Engineer: The target is an excisionase family DNA binding protein from Pseudonocardiaceae, possibly one domain of it: MSLEVLNNSIRDDRVEPEDEPCRTDLPRPIVLTVKEACQVLRISRWTLYDLIRARAIETITIGRSRRIPVSSVSKYIERRLAEDLQ

The starting binder is a 125-residue nanobody, numbered sequentially rather than by an antibody scheme: QVQLQESGGGTVQPGGSLKLSCSAAPEIASSINYMGWFRQAPGQEREFVAGILWILGFTYYADSVKGRFTISRDNAMNAVYLQMNSVKAEDTAVYYCAALRSFPGRLGPGGMDYWGQGTQVTVSS

The two are predicted to dock like this:
Amino acid sequence: MSLEVLNNSIRDDRVEPEDEPCRTDLPRPIVLTVKEACQVLRISRWTLYDLIRARAIETITIGRSRRIPVSSVSKYIERRLAEDLQ
Amino acid sequence: QVQLQESGGGTVQPGGSLKLSCSAAPEIASSINYMGWFRQAPGQEREFVAGILWILGFTYYADSVKGRFTISRDNAMNAVYLQMNSVKAEDTAVYYCAALRSFPGRLGPGGMDYWGQGTQVTVSS
């Protein structure tokens, strides 16, 4: 998925401050907003927060914003592969 | 109607290379979030080979193929490829493409939403 598709998912245009990512020259972001993580995994916000509370997906806080490192998504998938392929 | 179609199977010598392809039918392509390759040798259970997270492009490999096989994606063609290098006799199997629509779905064989028909890879000296 391109960054433009992720931006379309965010175009709901809520007033809250968007996460203010550092400029990157890479095709993929290093961290995801909550909306972006939901899009990548195709889950509801409710389900994402359940995963965060269960510590299945680690997050960080930058200022007042929650961000999901892309490495946390990758580790979640790796754990699921290990568990589901047993 | 075939929703995933594999191609590229055949006979290859040990140490050789082969590239498998899997095309997703247009009606399912936009719903796929994860694609993978599984394989099954005669008398064996179907086993995971490689997978790719569609949106972020992260790749995952079984230990037995790590360093030898590469999974990749072509967004324009709605296709996934498995480049098989340095093949061994143990790689002989029917290779299946599989896809999952959403998480937290199961990533094992029983949890995939779509399967291809399989393509035979035979490594013979």

What is the site like?

Analyst: It is mostly helical. The target offers hydrophobic Val40, Leu41, Val70, Ile77 and Leu81 alongside polar Ser74, Glu78, Arg80 and Asp84, while its loops contribute Arg28, Leu32, Arg42 and Ile43. All structures and binding changes here are computed, not measured in a lab.

Engineer: The first mutation is p.Pro104Ala in CDR3. The starting binder has no reliable placement, so the proline's contacts are unknown. Is the variant predicted to bind less well?

Analyst: No, it is predicted to bind better, and becomes the parent sequence. Ala104 only grazes target Ile43, so the benefit may come from freeing the loop's backbone from the proline ring.

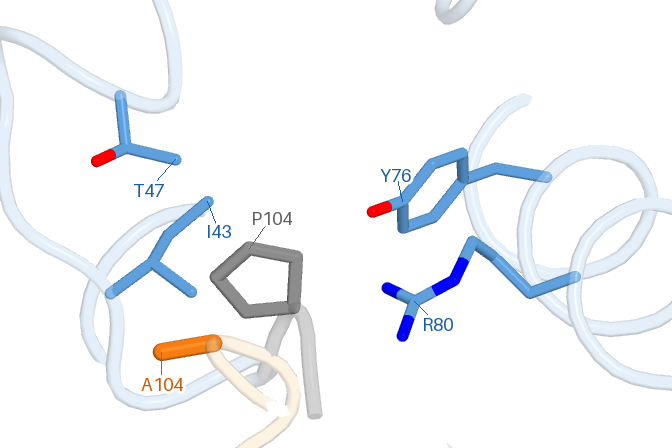
Binder p.Pro104Ala, with the old side chain gray, the new one orange, and target Ile43, Thr47, Tyr76 and Arg80 blue. Here and below, any dashes link polar atoms that lie close in one sampled model; the discussion ignores those that don't recur across predictions.

Engineer: Next is p.Asn33Glu + p.Tyr60Ser + p.Arg106Asn. Asn33 in CDR1 hydrogen-bonds to target Val40's backbone and rests against target Arg42. Tyr60 in CDR2 hydrogen-bonds to target Ser74 and covers target Ile77, Glu78 and Leu81. Arg106 in CDR3 touches target Asp84. Is predicted binding preserved, improved or reduced?

Analyst: Greatly reduced in the prediction, with no dependable pose, so the parent sequence stays. Losing the tyrosine's broad contact could be costly, but the three effects cannot be separated.

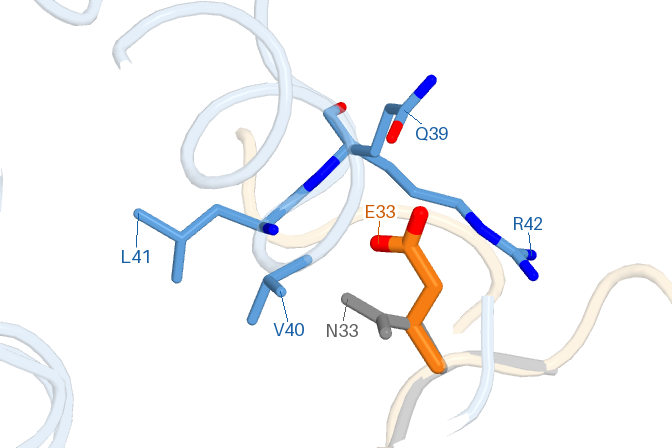
Binder p.Asn33Glu, laid onto the parent sequence's pose, with target Gln39, Val40, Leu41 and Arg42.

Engineer: Leu53 in CDR2 sits against target Ile77. Is p.Leu53Tyr a predicted gain, loss or wash?

Analyst: A loss, so leucine stays. The binder's placement becomes uncertain. A larger ring with a polar tip may fit this hydrophobic spot poorly.

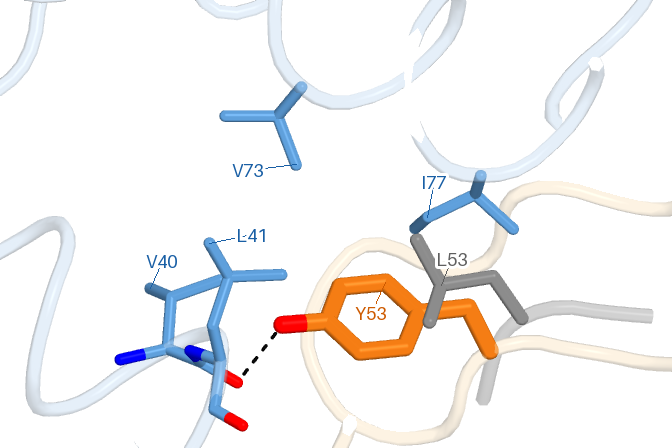
Binder p.Leu53Tyr with target Val40, Leu41, Val73 and Ile77.

Engineer: Ser31 in CDR1 hydrogen-bonds through its backbone to target Arg42. Tell me whether p.Ser31Asp gains or loses predicted affinity.

Analyst: It gains predicted affinity and is kept. That bond persists, and binder Leu56 adds one from its backbone to target Arg28. A negative charge near the target's Arg42 plausibly helps, though no salt bridge appears in this design.

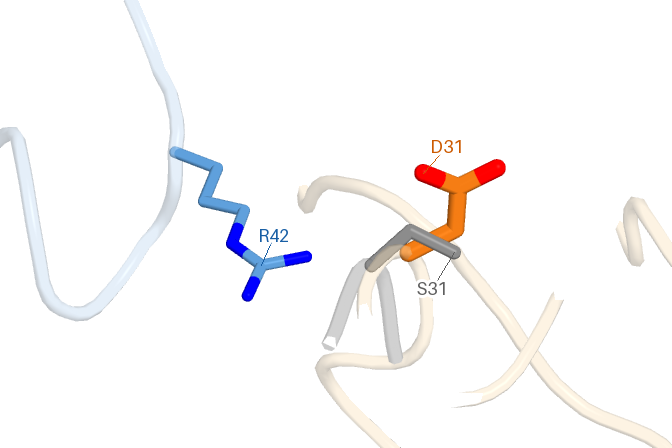
Binder p.Ser31Asp with target Arg42.

Engineer: Phe103 in CDR3 lies against target Leu41 and Ile77, and its backbone hydrogen-bonds to target Arg80 and to target Leu41's backbone. What does p.Phe103Ile do to modelled affinity?

Analyst: Modelled affinity falls, so phenylalanine stays. Ile103 keeps both hydrophobic contacts and the bond to target Arg80, but loses the other backbone bond. Binder Ser102 gains one to target Arg42's backbone. A shorter side chain, branched close to the main chain, may seat the loop less well.

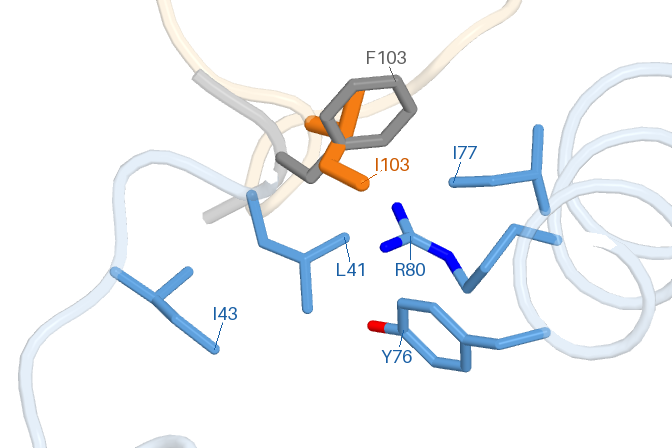
Binder p.Phe103Ile with target Leu41, Ile43, Tyr76, Ile77 and Arg80.

Engineer: Consider p.Tyr34Arg + p.Phe58Tyr + p.Ala104Lys. Tyr34 in CDR1 brushes target Leu81, Phe58 in CDR2 rests on target Val70 and Ser74, and Ala104 grazes target Ile43. Does this weaken or strengthen the predicted association?

Analyst: The predicted association weakens sharply, and none is kept. No convincing pose remains. Two new positive charges near hydrophobic residues, at a site already bearing arginines, may be unwelcome, but no single mutation can be blamed.

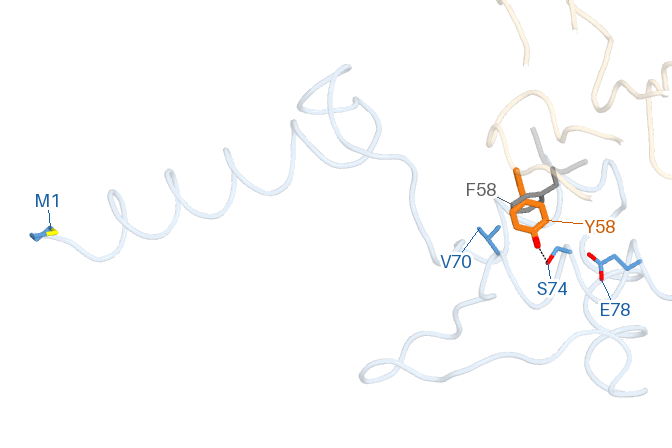
Binder p.Phe58Tyr with target Met1, Val70, Ser74 and Glu78.

Engineer: With p.Phe103Leu, leucine replaces the ring that meets target Leu41 and Ile77. Is this design expected to bind less well than the parent sequence?

Analyst: Yes, it is expected to bind far less well, and is dropped. Leu103 retains both contacts and the backbone bond with target Leu41, but not the bond to target Arg80. Binder Leu53 also leaves target Ile77. Binder Asn33 and Ser102 gain bonds to the backbones of target Leu41 and Arg42, respectively, suggesting a shift toward that segment at the expense of the helix carrying target Ile77.

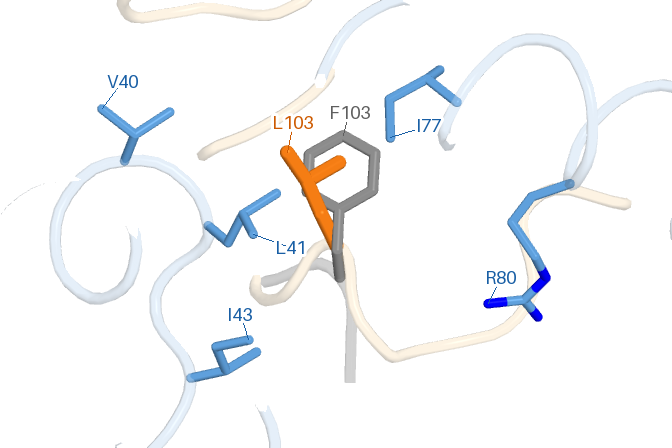
Binder p.Phe103Leu with target Val40, Leu41, Ile43, Ile77 and Arg80.

Engineer: Ile55 in CDR2 touches target Val40. Is computed binding preserved, improved or reduced following p.Ile55Arg?

Analyst: Computed binding improves, and the mutation joins the parent sequence. Arg55 touches the same valine, so the contacts do not explain the gain.

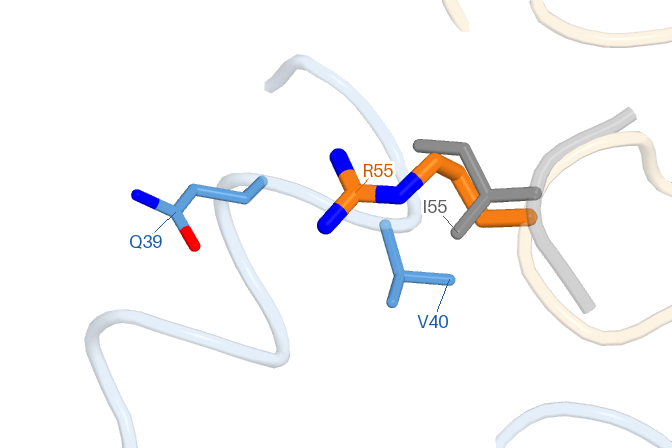
Binder p.Ile55Arg with target Gln39 and Val40.

Engineer: In this parent sequence, Phe103 still meets target Leu41 and Ile77 and makes both backbone bonds. Quick check on p.Phe103Leu here: predicted gain, loss or wash?

Analyst: A large loss, so it is dropped again. Leu103 keeps its contacts with target Leu41 and Ile77 but loses the bond to target Arg80, and binder Leu107 parts from target Asp84. The repeat suggests that leucine holds CDR3 poorly against that helix.

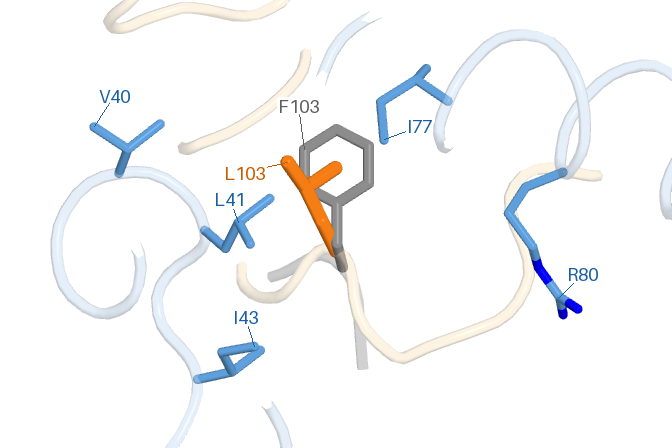
Binder p.Phe103Leu beside target Val40, Leu41, Ile43, Ile77 and Arg80.

Engineer: Phe58 rests on target Val70 and Ser74. Does p.Phe58Gly weaken or strengthen the modelled association?

Analyst: It greatly weakens the modelled association and is discarded. The binder has no reliable placement. Glycine removes the side chain covering that patch and may also loosen CDR2.

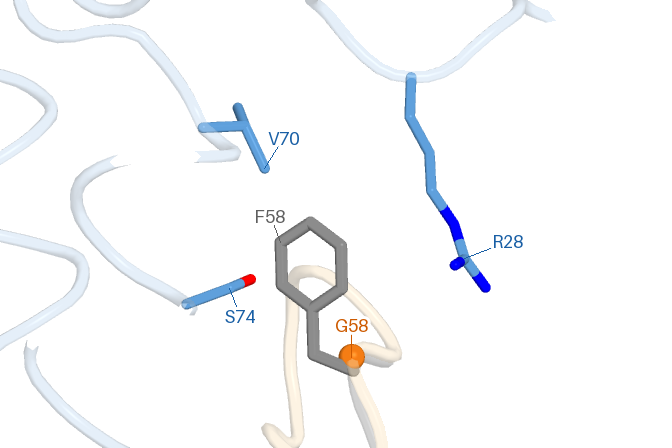
Binder p.Phe58Gly with target Arg28, Val70 and Ser74.

Engineer: Arg55 contacts target Val40. What does p.Arg55Gln do to expected affinity?

Analyst: Expected affinity is about unchanged, and arginine stays. Gln55 makes no lasting target contact, so neither the positive charge nor the valine contact seems essential. Perhaps this position simply suits a polar residue better than isoleucine.

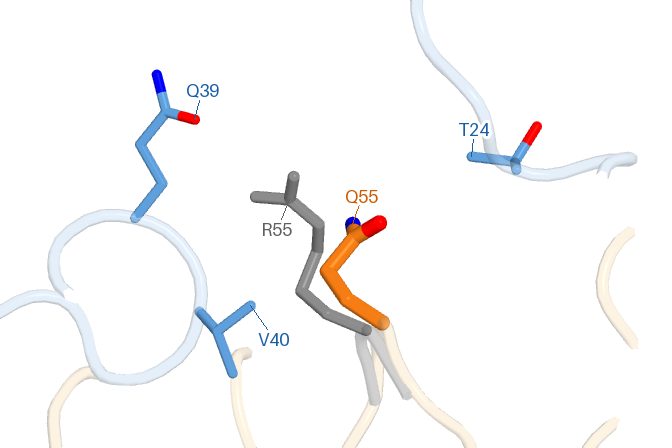
Binder p.Arg55Gln with target Thr24, Gln39 and Val40.

Engineer: Asn33 hydrogen-bonds to target Val40's backbone and leans on target Arg42. Does p.Asn33Ala weaken or strengthen the predicted association?

Analyst: It greatly strengthens the predicted association and is carried forward. Ala33 gives up the hydrogen bond but still touches target Arg42. That arginine now forms a salt bridge with binder Asp31 and a hydrogen bond with binder Arg101's backbone, while binder Leu53 reaches target Val40. The smaller side chain probably lets its neighbours settle around the arginine.

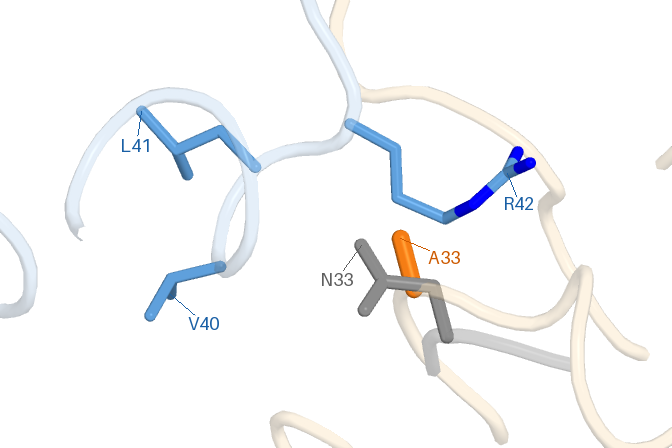
Binder p.Asn33Ala with target Val40, Leu41 and Arg42.

Engineer: Phe58 now touches target Arg28, Val70 and Ser74. Is the p.Phe58Leu design predicted to bind less well?

Analyst: No, it is predicted to bind about as well, and the parent sequence stands. Leu58 keeps target Val70 and Ser74, while target Arg28 loses both this contact and its bond to binder Leu56. Given the glycine result, hydrophobic bulk seems to matter here more than aromaticity.

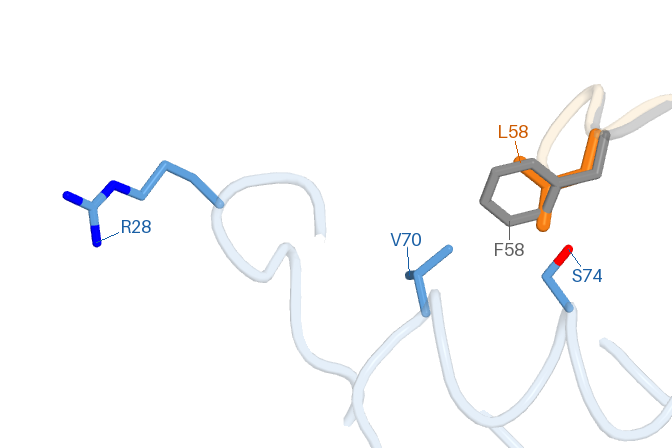
Binder p.Phe58Leu with target Arg28, Val70 and Ser74.

Engineer: Take p.Phe103Lys, replacing the ring against target Leu41 and Ile77. Is modelled binding preserved, improved or reduced?

Analyst: Modelled binding is greatly reduced, and lysine is not kept. No trustworthy pose emerges, probably because burying a charge against hydrophobic residues, near target Arg80, is costly.

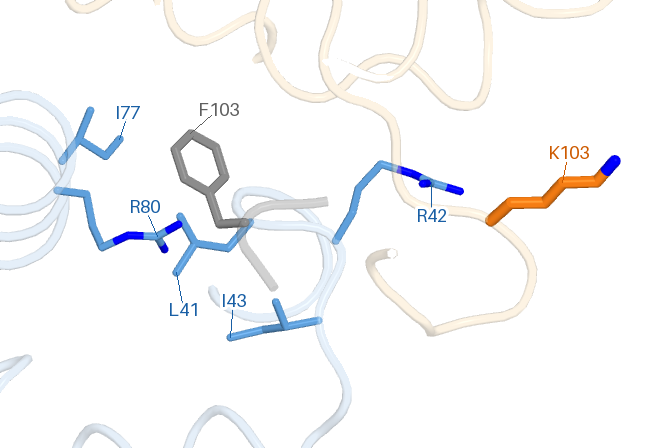
Binder p.Phe103Lys, laid onto the parent sequence's pose, with target Leu41, Arg42, Ile43, Ile77 and Arg80.

Engineer: Now p.Trp54Leu + p.Phe58Leu + p.Phe103Met. Trp54 in CDR2 has no stable target contact, Phe58 touches target Arg28, Val70 and Ser74, and Phe103 engages target Leu41, Ile77 and Arg80. Predicted gain, loss or wash?

Analyst: A gain, and all three enter the parent sequence. Leu54 also lacks a stable contact, Leu58 keeps target Val70 and Ser74, and Met103 preserves phenylalanine's contacts, including both backbone bonds. Binder Leu53 moves from target Val40 to Leu41, and binder Leu56 reaches target Leu32. Binder Tyr60 loses its bond to target Ser74, and binder Ser102 stops packing against target Arg42. Flexible, unbranched methionine may fit where leucine and isoleucine struggle, but the credit belongs to the combination.

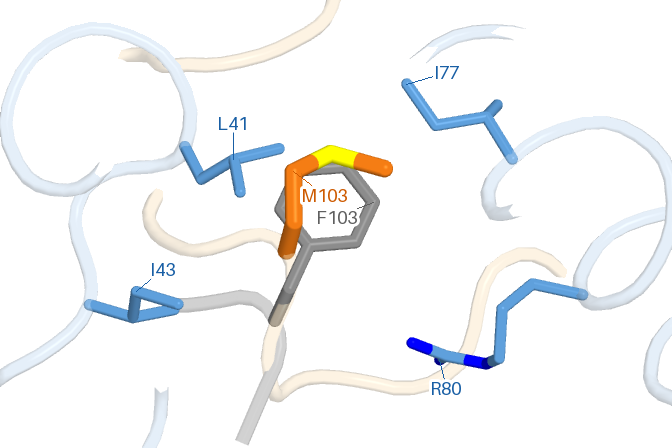
Binder p.Phe103Met with target Leu41, Ile43, Ile77 and Arg80.

Engineer: Ser102 in CDR3 hydrogen-bonds to target Arg42's backbone. Tell me whether p.Ser102Tyr gains or loses computed affinity.

Analyst: It loses a great deal of computed affinity, so serine stays. The pose becomes uncertain. Tyrosine is probably too large to put its hydroxyl where serine does.

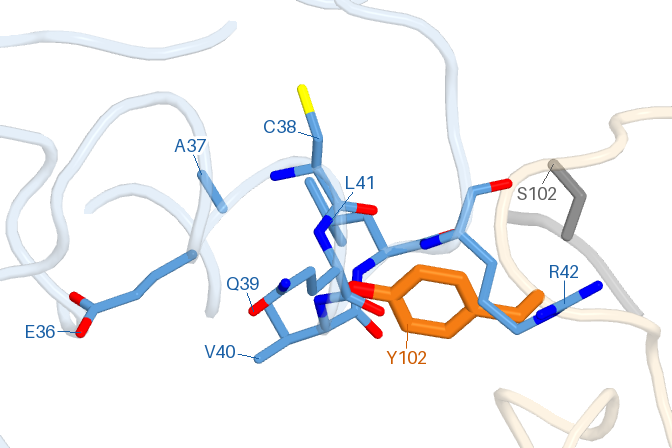
Binder p.Ser102Tyr, laid onto the parent sequence's pose, with target Glu36 through Arg42.

Engineer: Thr59 in CDR2 has no persistent target contact. What does p.Thr59Pro do to predicted affinity?

Analyst: It leaves predicted affinity about unchanged and is not adopted. Pro59 has no persistent contact either, which may explain the tolerance. Binder Tyr60 regains its bond to target Ser74 without evident benefit.

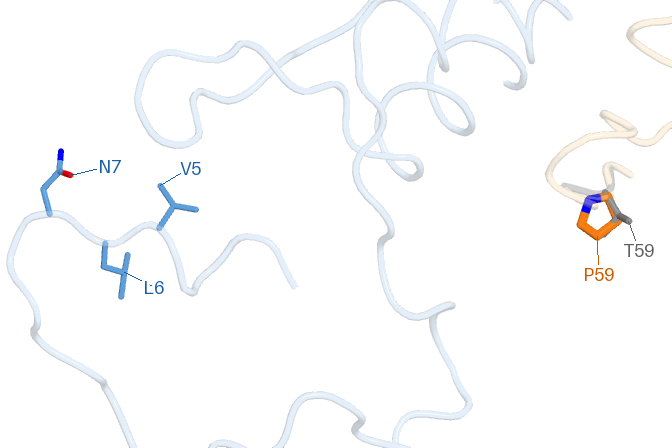
Binder p.Thr59Pro with target Val5, Leu6 and Asn7.

Engineer: Which design is best overall?

Analyst: The one carrying p.Ser31Asp + p.Asn33Ala + p.Trp54Leu + p.Ile55Arg + p.Phe58Leu + p.Phe103Met + p.Pro104Ala. It is predicted to bind far better than the start, with a confidently modelled interface. Its sequence is: QVQLQESGGGTVQPGGSLKLSCSAAPEIASDIAYMGWFRQAPGQEREFVAGILLRLGLTYYADSVKGRFTISRDNAMNAVYLQMNSVKAEDTAVYYCAALRSMAGRLGPGGMDYWGQGTQVTVSS

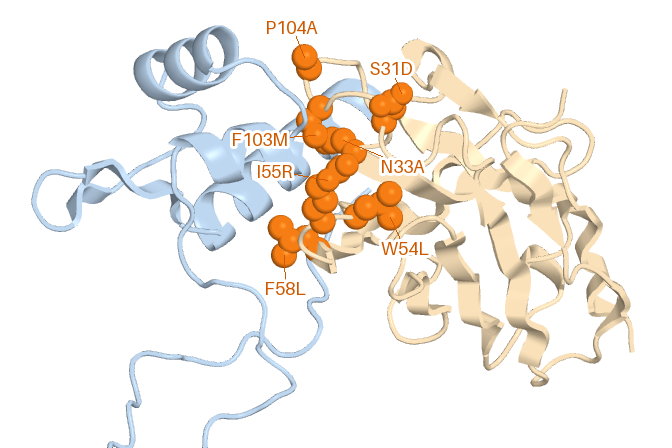
The whole final complex, with the target pale blue, the binder pale orange, and side chains that differ from the start as orange spheres.

Engineer: What does this target want from a binder?

Analyst: The predictions favor a hydrophobic centre, with binder Leu53 and Met103 on target Leu41 and Ile77. Position 103 suits methionine or phenylalanine, which both preserve the backbone bonds to target Leu41 and Arg80. Position 58 takes leucine or phenylalanine against target Val70, which binder Leu56 also covers. Binder Tyr60, Leu107 and framework Phe48 gather around target Leu81, though none is tested alone.

Around target Arg42, the predictions favor an acidic binder residue at 31, a small one at 33 and serine at 102. They also prefer alanine to proline at 104, and arginine or glutamine at 55.

They disfavor tyrosine at 53 or 102, glycine at 58, and branched aliphatic side chains or lysine at 103. Overall, they favor a close fit over retaining every side-chain hydrogen bond.